# Fitting a minibinder to a membrane-anchored ubiquitin-fold protein

How does a small protein grip a surface where greasy side chains lie right beside charged ones? It has to cover the nonpolar atoms while leaving the polar groups with a partner or with access to water. The target here, a membrane-anchored ubiquitin-fold protein from Pentapetalae, poses this problem across several strands and their neighboring loops.

The target sequence is: MAEVDDQLEIKFRLNDGSDIGPKAFPDATTVAALKETVISQWPREKENGPRTVKEVKLISAGKVLDNNKTVKDYRSPVSTLVDAVTTMHVIIQPLLTEKEKKPKDGDPKMNKCVCSIM

The starting minibinder, 68 residues long, is: DRPFPSERDRRNYYFLRDIYRNMVRAQPGLSRAQRFRRMRYFVEFMPEILEFILFDENGEILFAFRRN

Predicted starting complex, target first:
């Protein structure tokens, strides 16, 4: 007997229009584990892929997913179809270790001043 | 039928539009103000977006954003 009725197929949509997956995940899969999958399957032709879970944000159904929650916590019973693929949108927020080292790349827009009404 | 100034702008538009559509489908009870706040929060993670306007099927603005 198939015990896959507690699984969800998830496709990770990247902001450049490409996708990772779809891949089936058990309901008990944590959001952190989903982010690890994005990291491990990040397309090799892209530079500066995420290295840690902290750099990855997943958005599903208009919510930013919390690492401590699971697929089940965000799964909608109304939209749960056996053949349905859930799209999760991926936003990469790189940890700016270069900012901590104060690099001199010469891009002042990344350090935009917020005190324009002096 | 809206021309985009760059390929990046086109991809970001459809990326955010899909986020919006999935949000509304799953959470139809969100107010307009709640939808706007969430979309603005998502756009803040995408610093390359300088301007973004999302329209409904009738051409009315669902969400608008302009960075400075």
């Amino acid at each position: 007997m198939a015990e896959v009725d507690d699984q969800l197929e998830i496709k990770f949509r990247l902001n450049d229009g490409s996708d990772i997956g779809p891949k089936a995940f058990p309901d008990a899969t944590t959001v952190a584990a989903l982010k690890e999958t994005v990291i491990s399957q990040w397309p090799r032709e892209k530079e500066n892929g995420p290295r840690t879970v902290k750099e990855v944000k997943l958005i599903s159904a208009g919510k930013v997913l919390d690492n401590n929650k699971t697929v089940k916590d965000y799964r909608s019973p109304v939209s749960t179809l056996v053949d349905a693929v859930t799209t999760m949108h991926v936003i990469i927020q790189p940890l700016l270790t270069e900012k901590e080292k104060k690099p001199k790349d010469g891009d002042p827009k990344m350090n935009k001043c917020v005190c324009s009404i002096m | 039928d809206r021309p985009f100034p760059s390929e990046r702008d086109r991809r970001n538009y459809y990326f955010l539009r899909d986020i919006y559509r999935n949000m509304v489908r799953a959470q139809p009870g969100l107010s307009r103000a709640q939808r706007f706040r969430r979309m603005r929060y998502f756009v803040e993670f995408m610093p390359e977006i300088l301007e973004f306007i999302l329209f409904d099927e009738n051409g009315e603005i669902l969400f608008a954003f302009r960075r400075n």

Every structure and every effect on binding described here comes from a computer model, and none has been measured.

The target's I59, V64 and I91 form a nonpolar patch, bordered by R13, K57, H89 and Q93. The binder meets this surface with F15, D18 and I19 from its first helix and Y41, F42 and F45 from its second. Each candidate alters the current lead, initially the starting design, and is compared with it. Substitutions always refer to the binder.

## 1. I19S+F45Q

In the first helix, I19 rests against the target's I59 and H89. In the second, F45 contacts the target's K57, I91 and Q93, and its backbone hydrogen-bonds to Q93. What happens when I19S+F45Q makes both positions polar?

The predicted loss is large, and the model cannot place the binder reliably. Serine and glutamine probably cover the nonpolar patch poorly, although the effect cannot be divided between them. The starting design stays.

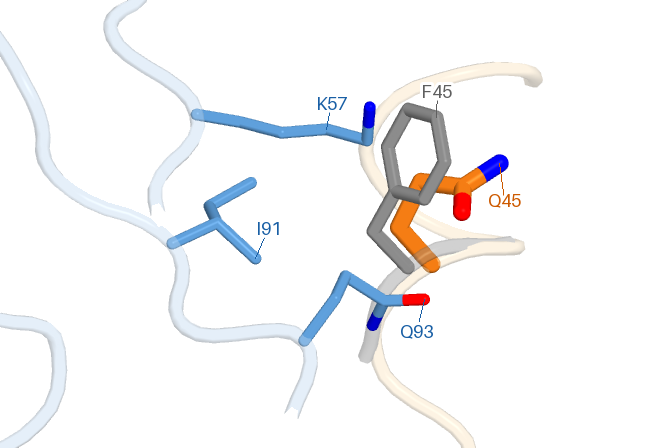
F45Q, laid onto the earlier pose, with the old side chain in gray, the new one in orange and the target's K57, I91 and Q93 in blue. Throughout, dashed lines are the polar contacts of just the one model drawn; the description keeps to bonds found in a majority of the models.

## 2. D18E

The binder's D18, in the first helix, forms a salt bridge with the target's R13. How does D18E fare, with the same charge on a side chain one carbon longer?

It ranks far lower, has no dependable bound structure and is dropped. Charge alone is evidently not enough, and the shorter reach of aspartate may suit the space available.

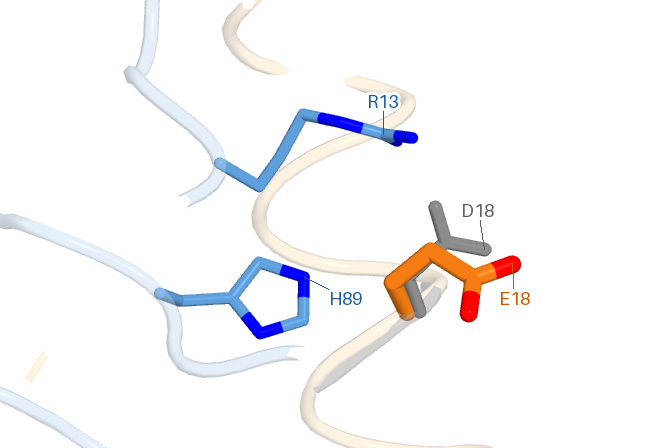
D18E, superimposed on the earlier pose, beside the target's R13 and H89.

## 3. F42V

From the second helix, F42 presses against the target's I59, G62 and V64. What comes of trading its ring for a small branched side chain in F42V?

The candidate is predicted to bind far more tightly and becomes the current lead. V42 contacts the target's I59, and the binder shifts. Its D18 now touches and hydrogen-bonds to the target's H89, while its R38 moves a hydrogen bond from the backbone of the target's G62 to that of A61. The binder's A26 loses its packing against A61, and Q27 loses its hydrogen bond there. A smaller nonpolar residue probably lets the helices settle into a better fit.

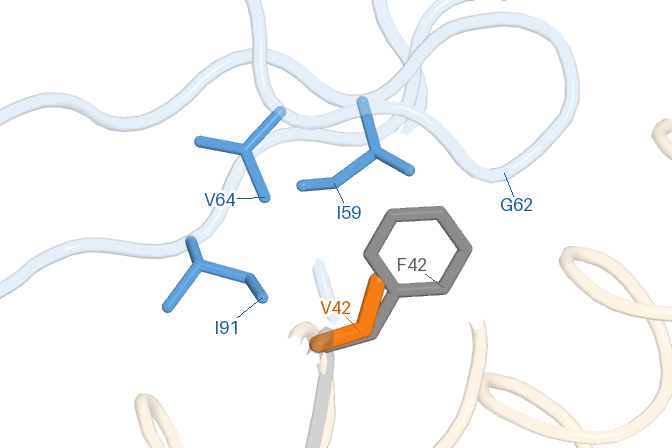
F42V, with the old binder laid onto the new pose, near the target's I59, G62, V64 and I91.

## 4. V42N

V42 now sits on the target's I59. Can V42N fill that place with an amide of similar size?

Predicted binding is far worse, with no convincing pose, so valine stays. Burying an amide against isoleucine would strip away its water without replacing the hydrogen bonds. Taken together, phenylalanine, valine and asparagine suggest that this position needs to be both compact and nonpolar.

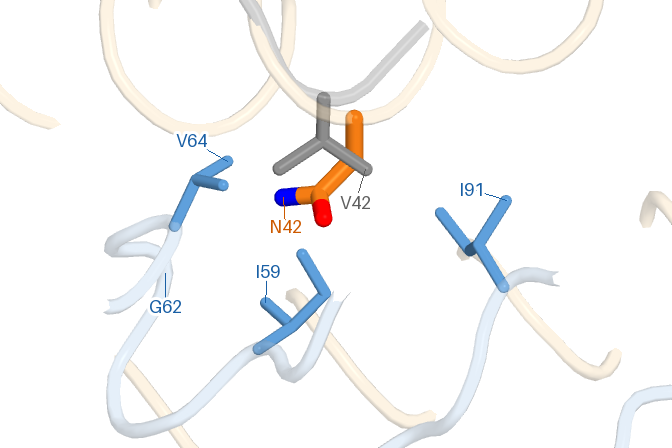
V42N, placed on the earlier pose, with the target's I59, G62, V64 and I91.

## 5. I19F

In the current lead, I19 of the first helix leans on the target's H89. What does I19F do by offering the histidine an aromatic neighbor?

It brings a large predicted loss and leaves the binder's placement uncertain. The rigid ring may be too bulky, or the wrong shape, for the space that isoleucine fills. I19 is kept.

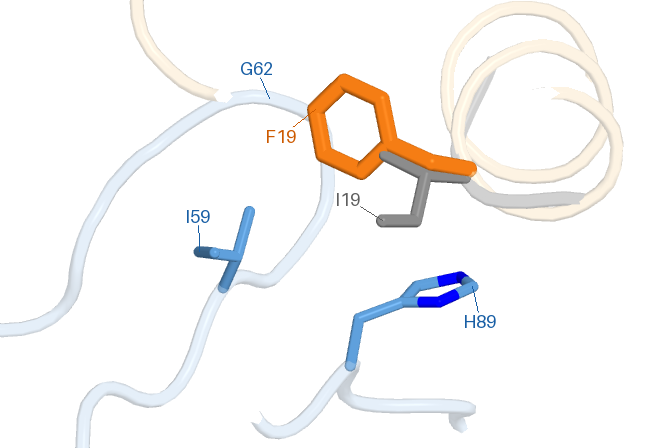
I19F beside the target's I59, G62 and H89.

## 6. P5D+F52Y

Neither P5, in a binder loop, nor F52, in its first strand, has a steady contact with the target. Does adding a charge and a hydroxyl through P5D+F52Y matter?

The ranking is about the same, and the pair is not adopted. The pose moves and Y52 grazes the target's V114, while D5 finds no lasting partner. Both new polar groups probably remain mostly in water.

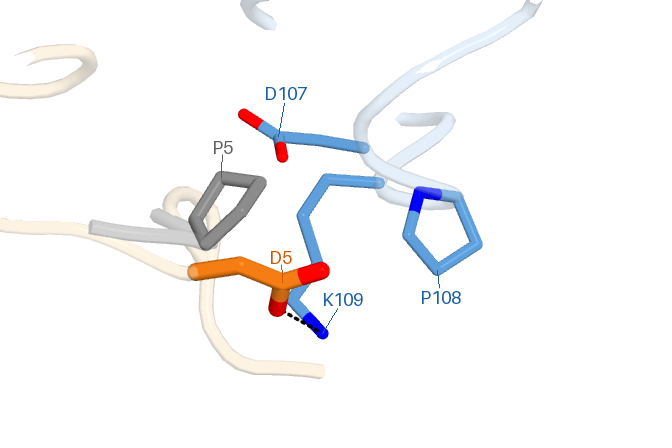
P5D, with the old binder laid onto the new pose, near the target's D107, P108 and K109.

## 7. P5F

What if the same loop proline, with no regular partner on the target, becomes a large hydrophobic residue through P5F?

Predicted binding is essentially unchanged, so proline remains. The binder shifts, but F5 makes no persistent contact. Since both an acid and an aromatic ring are tolerated, this position seems to contribute little to the interface.

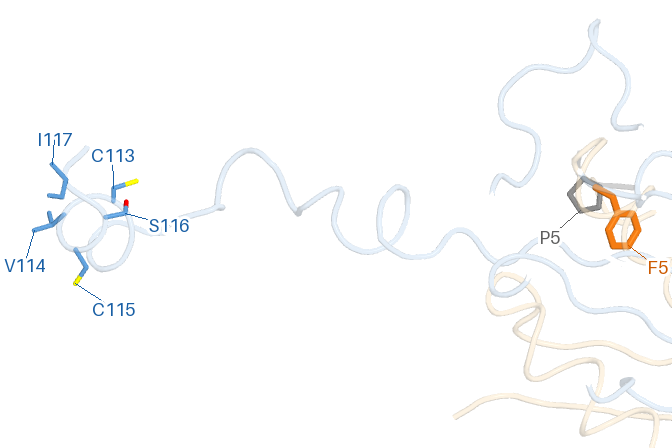
P5F with the target's C113, V114, C115, S116 and I117.

## 8. L50G+E51A

The binder's loop residue L50 only brushes the target's N111, and E51, in the first strand, has no steady contact. What follows when L50G+E51A trims both side chains?

The candidate ranks far lower, without a trustworthy pose, and is set aside. Such sparse contacts do not explain the result, and this pair alone cannot show which substitution is responsible.

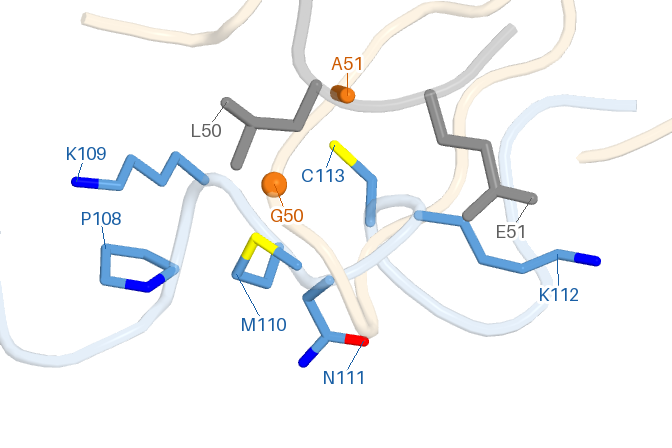
L50G+E51A, overlaid on the earlier pose, along the target's P108 through C113.

## 9. D18Y

D18 in the first helix now pairs with the target's R13 and also touches and hydrogen-bonds to H89. Can D18Y serve these neighbors with a ring and a hydroxyl?

The design is predicted to bind far more weakly, and no clear bound arrangement emerges, so D18 stays. Tyrosine removes the charge and glutamate keeps it, yet both are larger than aspartate and both rank far lower. This points to a tight limit on size or geometry.

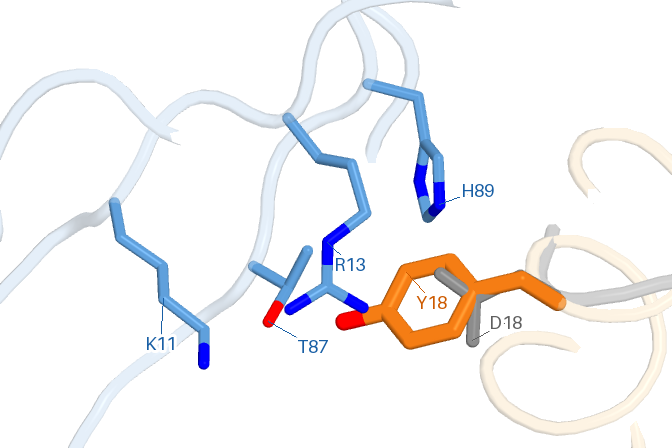
D18Y, set onto the earlier pose, with the target's K11, R13, T87 and H89.

## 10. L50G

How does L50G behave alone, removing the loop side chain that skims the target's N111 while leaving the binder's E51 intact?

The predicted loss is again large, and the model finds no reliable placement. L50G is thus enough to account for candidate 8, and leucine is retained. Its faint contact offers no explanation, but glycine may loosen the loop or remove packing within the binder itself.

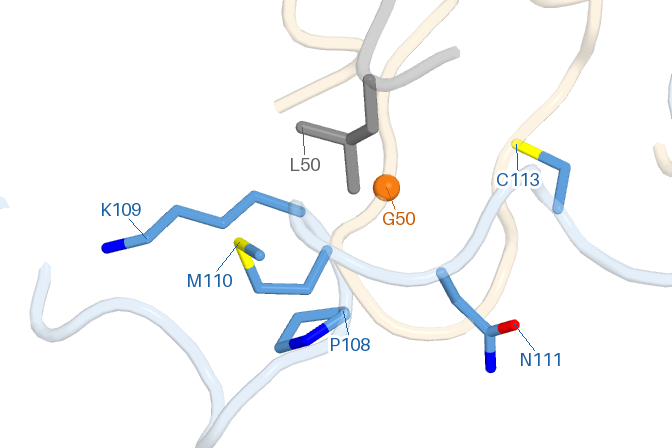
L50G, laid onto the earlier pose, near the target's P108, K109, M110, N111 and C113.

## 11. D1Q

D1 lies in the loop at the binder's N terminus and has no stable contact with the target. Does removing its negative charge with D1Q make a difference?

This candidate ranks higher and becomes the current lead, carrying D1Q+F42V. Q1 has no steady partner either, but the pose shifts and the binder's Y13 comes to rest on the target's S116. Any benefit appears indirect, since contacts at position 1 do not explain it.

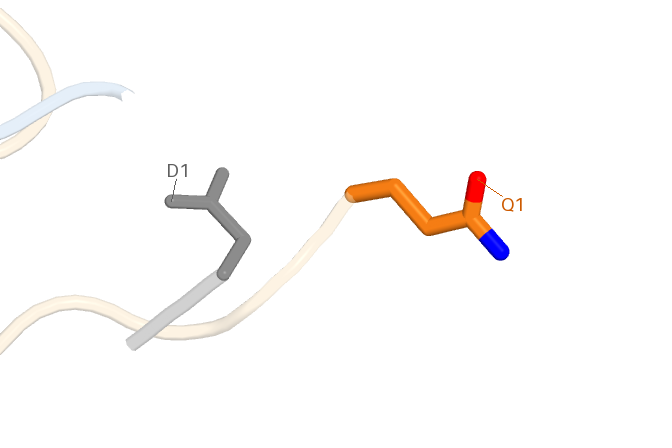
D1Q, with the old binder laid onto the new pose and no target residue close enough to draw.

## 12. E51W

In this pose, E51 of the first strand lightly touches the target's K112, C113 and V114. What does the broad ring of E51W bring?

There is no clear predicted gain or loss, so glutamate stays. W51 lies against the target's M110 and the binder's I19 regains contact with the target's I59, while L50 loses contact with the target's N111. These changes may offset one another, or may simply count for little.

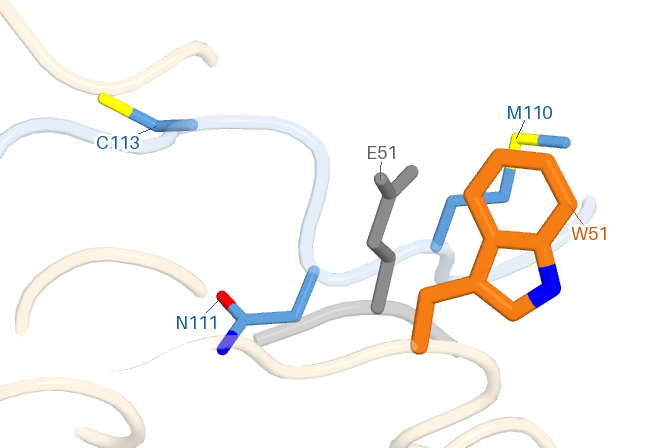
E51W beside the target's M110, N111 and C113.

## 13. N22D+F55R

N22, in the first helix, just reaches the target's A61, T87 and H89. F55, in the first strand, rests on the target's C115 and I117. How does the design respond when N22D+F55R puts a charge at each position?

It ranks about level with the current lead and is not carried forward. D22 keeps the same light contacts, while R55 holds none steadily. In the shifted pose, the binder's I19 gains the target's I59, Y13 leaves the target's S116, and D18 loses its salt bridge to R13 and its hydrogen bond to H89. The sensitivity of position 18 may therefore owe more to fit than to those particular bonds.

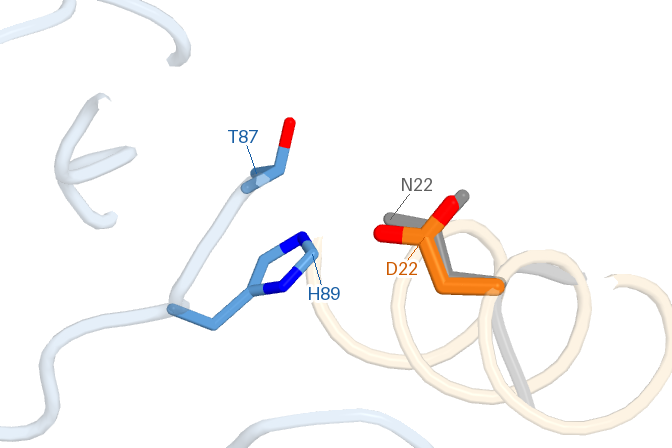
N22D, with the old binder laid onto the new pose, near the target's T87 and H89.

## 14. N22F+A26F

N22 grazes the target's A61, T87 and H89, and A26, one helical turn along, grazes the target's A61, S76, V78 and S79. What happens when N22F+A26F puts rings at both places?

The candidate is predicted to bind far worse, yields no credible pose and is discarded. Crowding by either ring or both is a plausible cause, because a light contact need not mean there is room to fill.

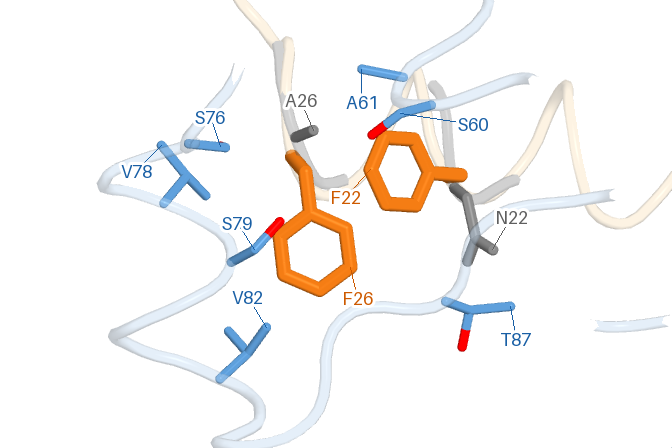
N22F+A26F, superimposed on the earlier pose, with the target's S60, A61, S76, V78, S79, V82 and T87.

## 15. Y41E+F45L

On the second helix, Y41 contacts the target's V64. F45 contacts the target's K57, V64, I91 and Q93, with a backbone hydrogen bond to Q93. What is the effect of replacing both rings through Y41E+F45L?

The result is a predicted gain, and both substitutions join the current lead. E41 and L45 keep those same contacts, including the hydrogen bond, although the binder's Y13 leaves the target's S116. Leucine may cover the patch with less bulk, and glutamate may suit the lysines in this region, but neither can be credited separately.

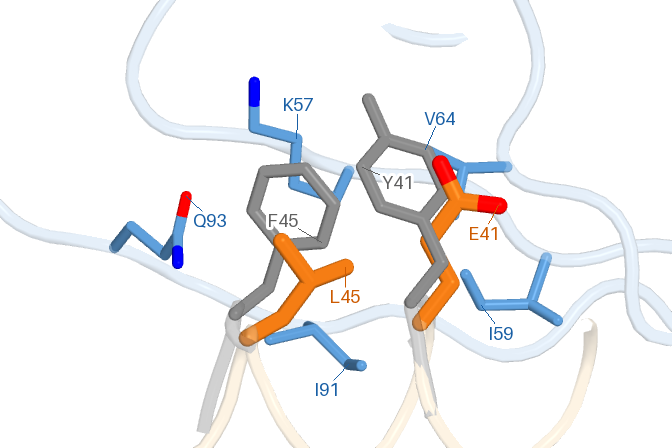
Y41E+F45L with the target's K57, I59, V64, I91 and Q93.

## 16. E51I

E51, in the first strand, now lies against the target's K112 and forms a salt bridge with it. What changes when E51I makes this position nonpolar?

The ranking hardly moves, even though I51 has no steady target contact, and the current lead stands. An exposed salt bridge often adds little because water competes for both charges, which would fit the tolerance of both isoleucine and tryptophan here.

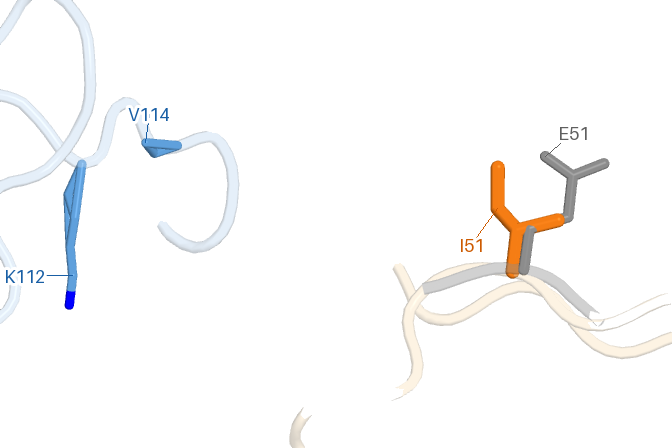
E51I near the target's K112 and V114.

## What this target wants from a binder

The best design overall is candidate 15, which carries D1Q+Y41E+F42V+F45L. It ranks far higher than the starting design, and its interface is predicted with confidence.

Its sequence is: QRPFPSERDRRNYYFLRDIYRNMVRAQPGLSRAQRFRRMREVVELMPEILEFILFDENGEILFAFRRN

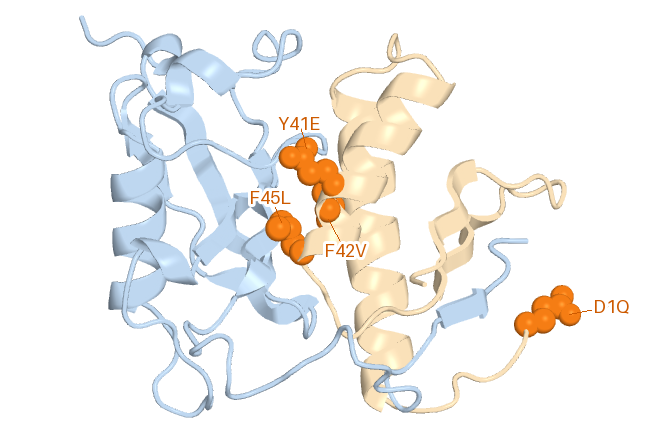
The whole final complex, with the target in pale blue, the binder in pale orange and the side chains that differ from the start as orange spheres.

The predictions favor moderately sized nonpolar side chains over the target's I59, V64 and I91. The clearest case is binder position 42, where valine ranks far above both phenylalanine and asparagine. Leucine at 45 is favored in combination with glutamate at 41. On the first helix, the predictions favor a short aspartate at 18, facing the target's R13 and H89, and an aliphatic isoleucine at 19. The binder's F15, M23, R38 and M46 also sit in the modelled interface, but no candidate tests them.

Away from this center, the predictions favor keeping leucine at 50 and prefer glutamine to aspartate at 1, for reasons the contacts do not reveal. Positions 5, 51, 52 and 55 tolerate the substitutions tried. The changes to avoid, as far as the model can tell, are larger side chains at 18 or 19, a polar amide at 42, polar residues at 19 and 45 together, paired rings at 22 and 26, and glycine at 50.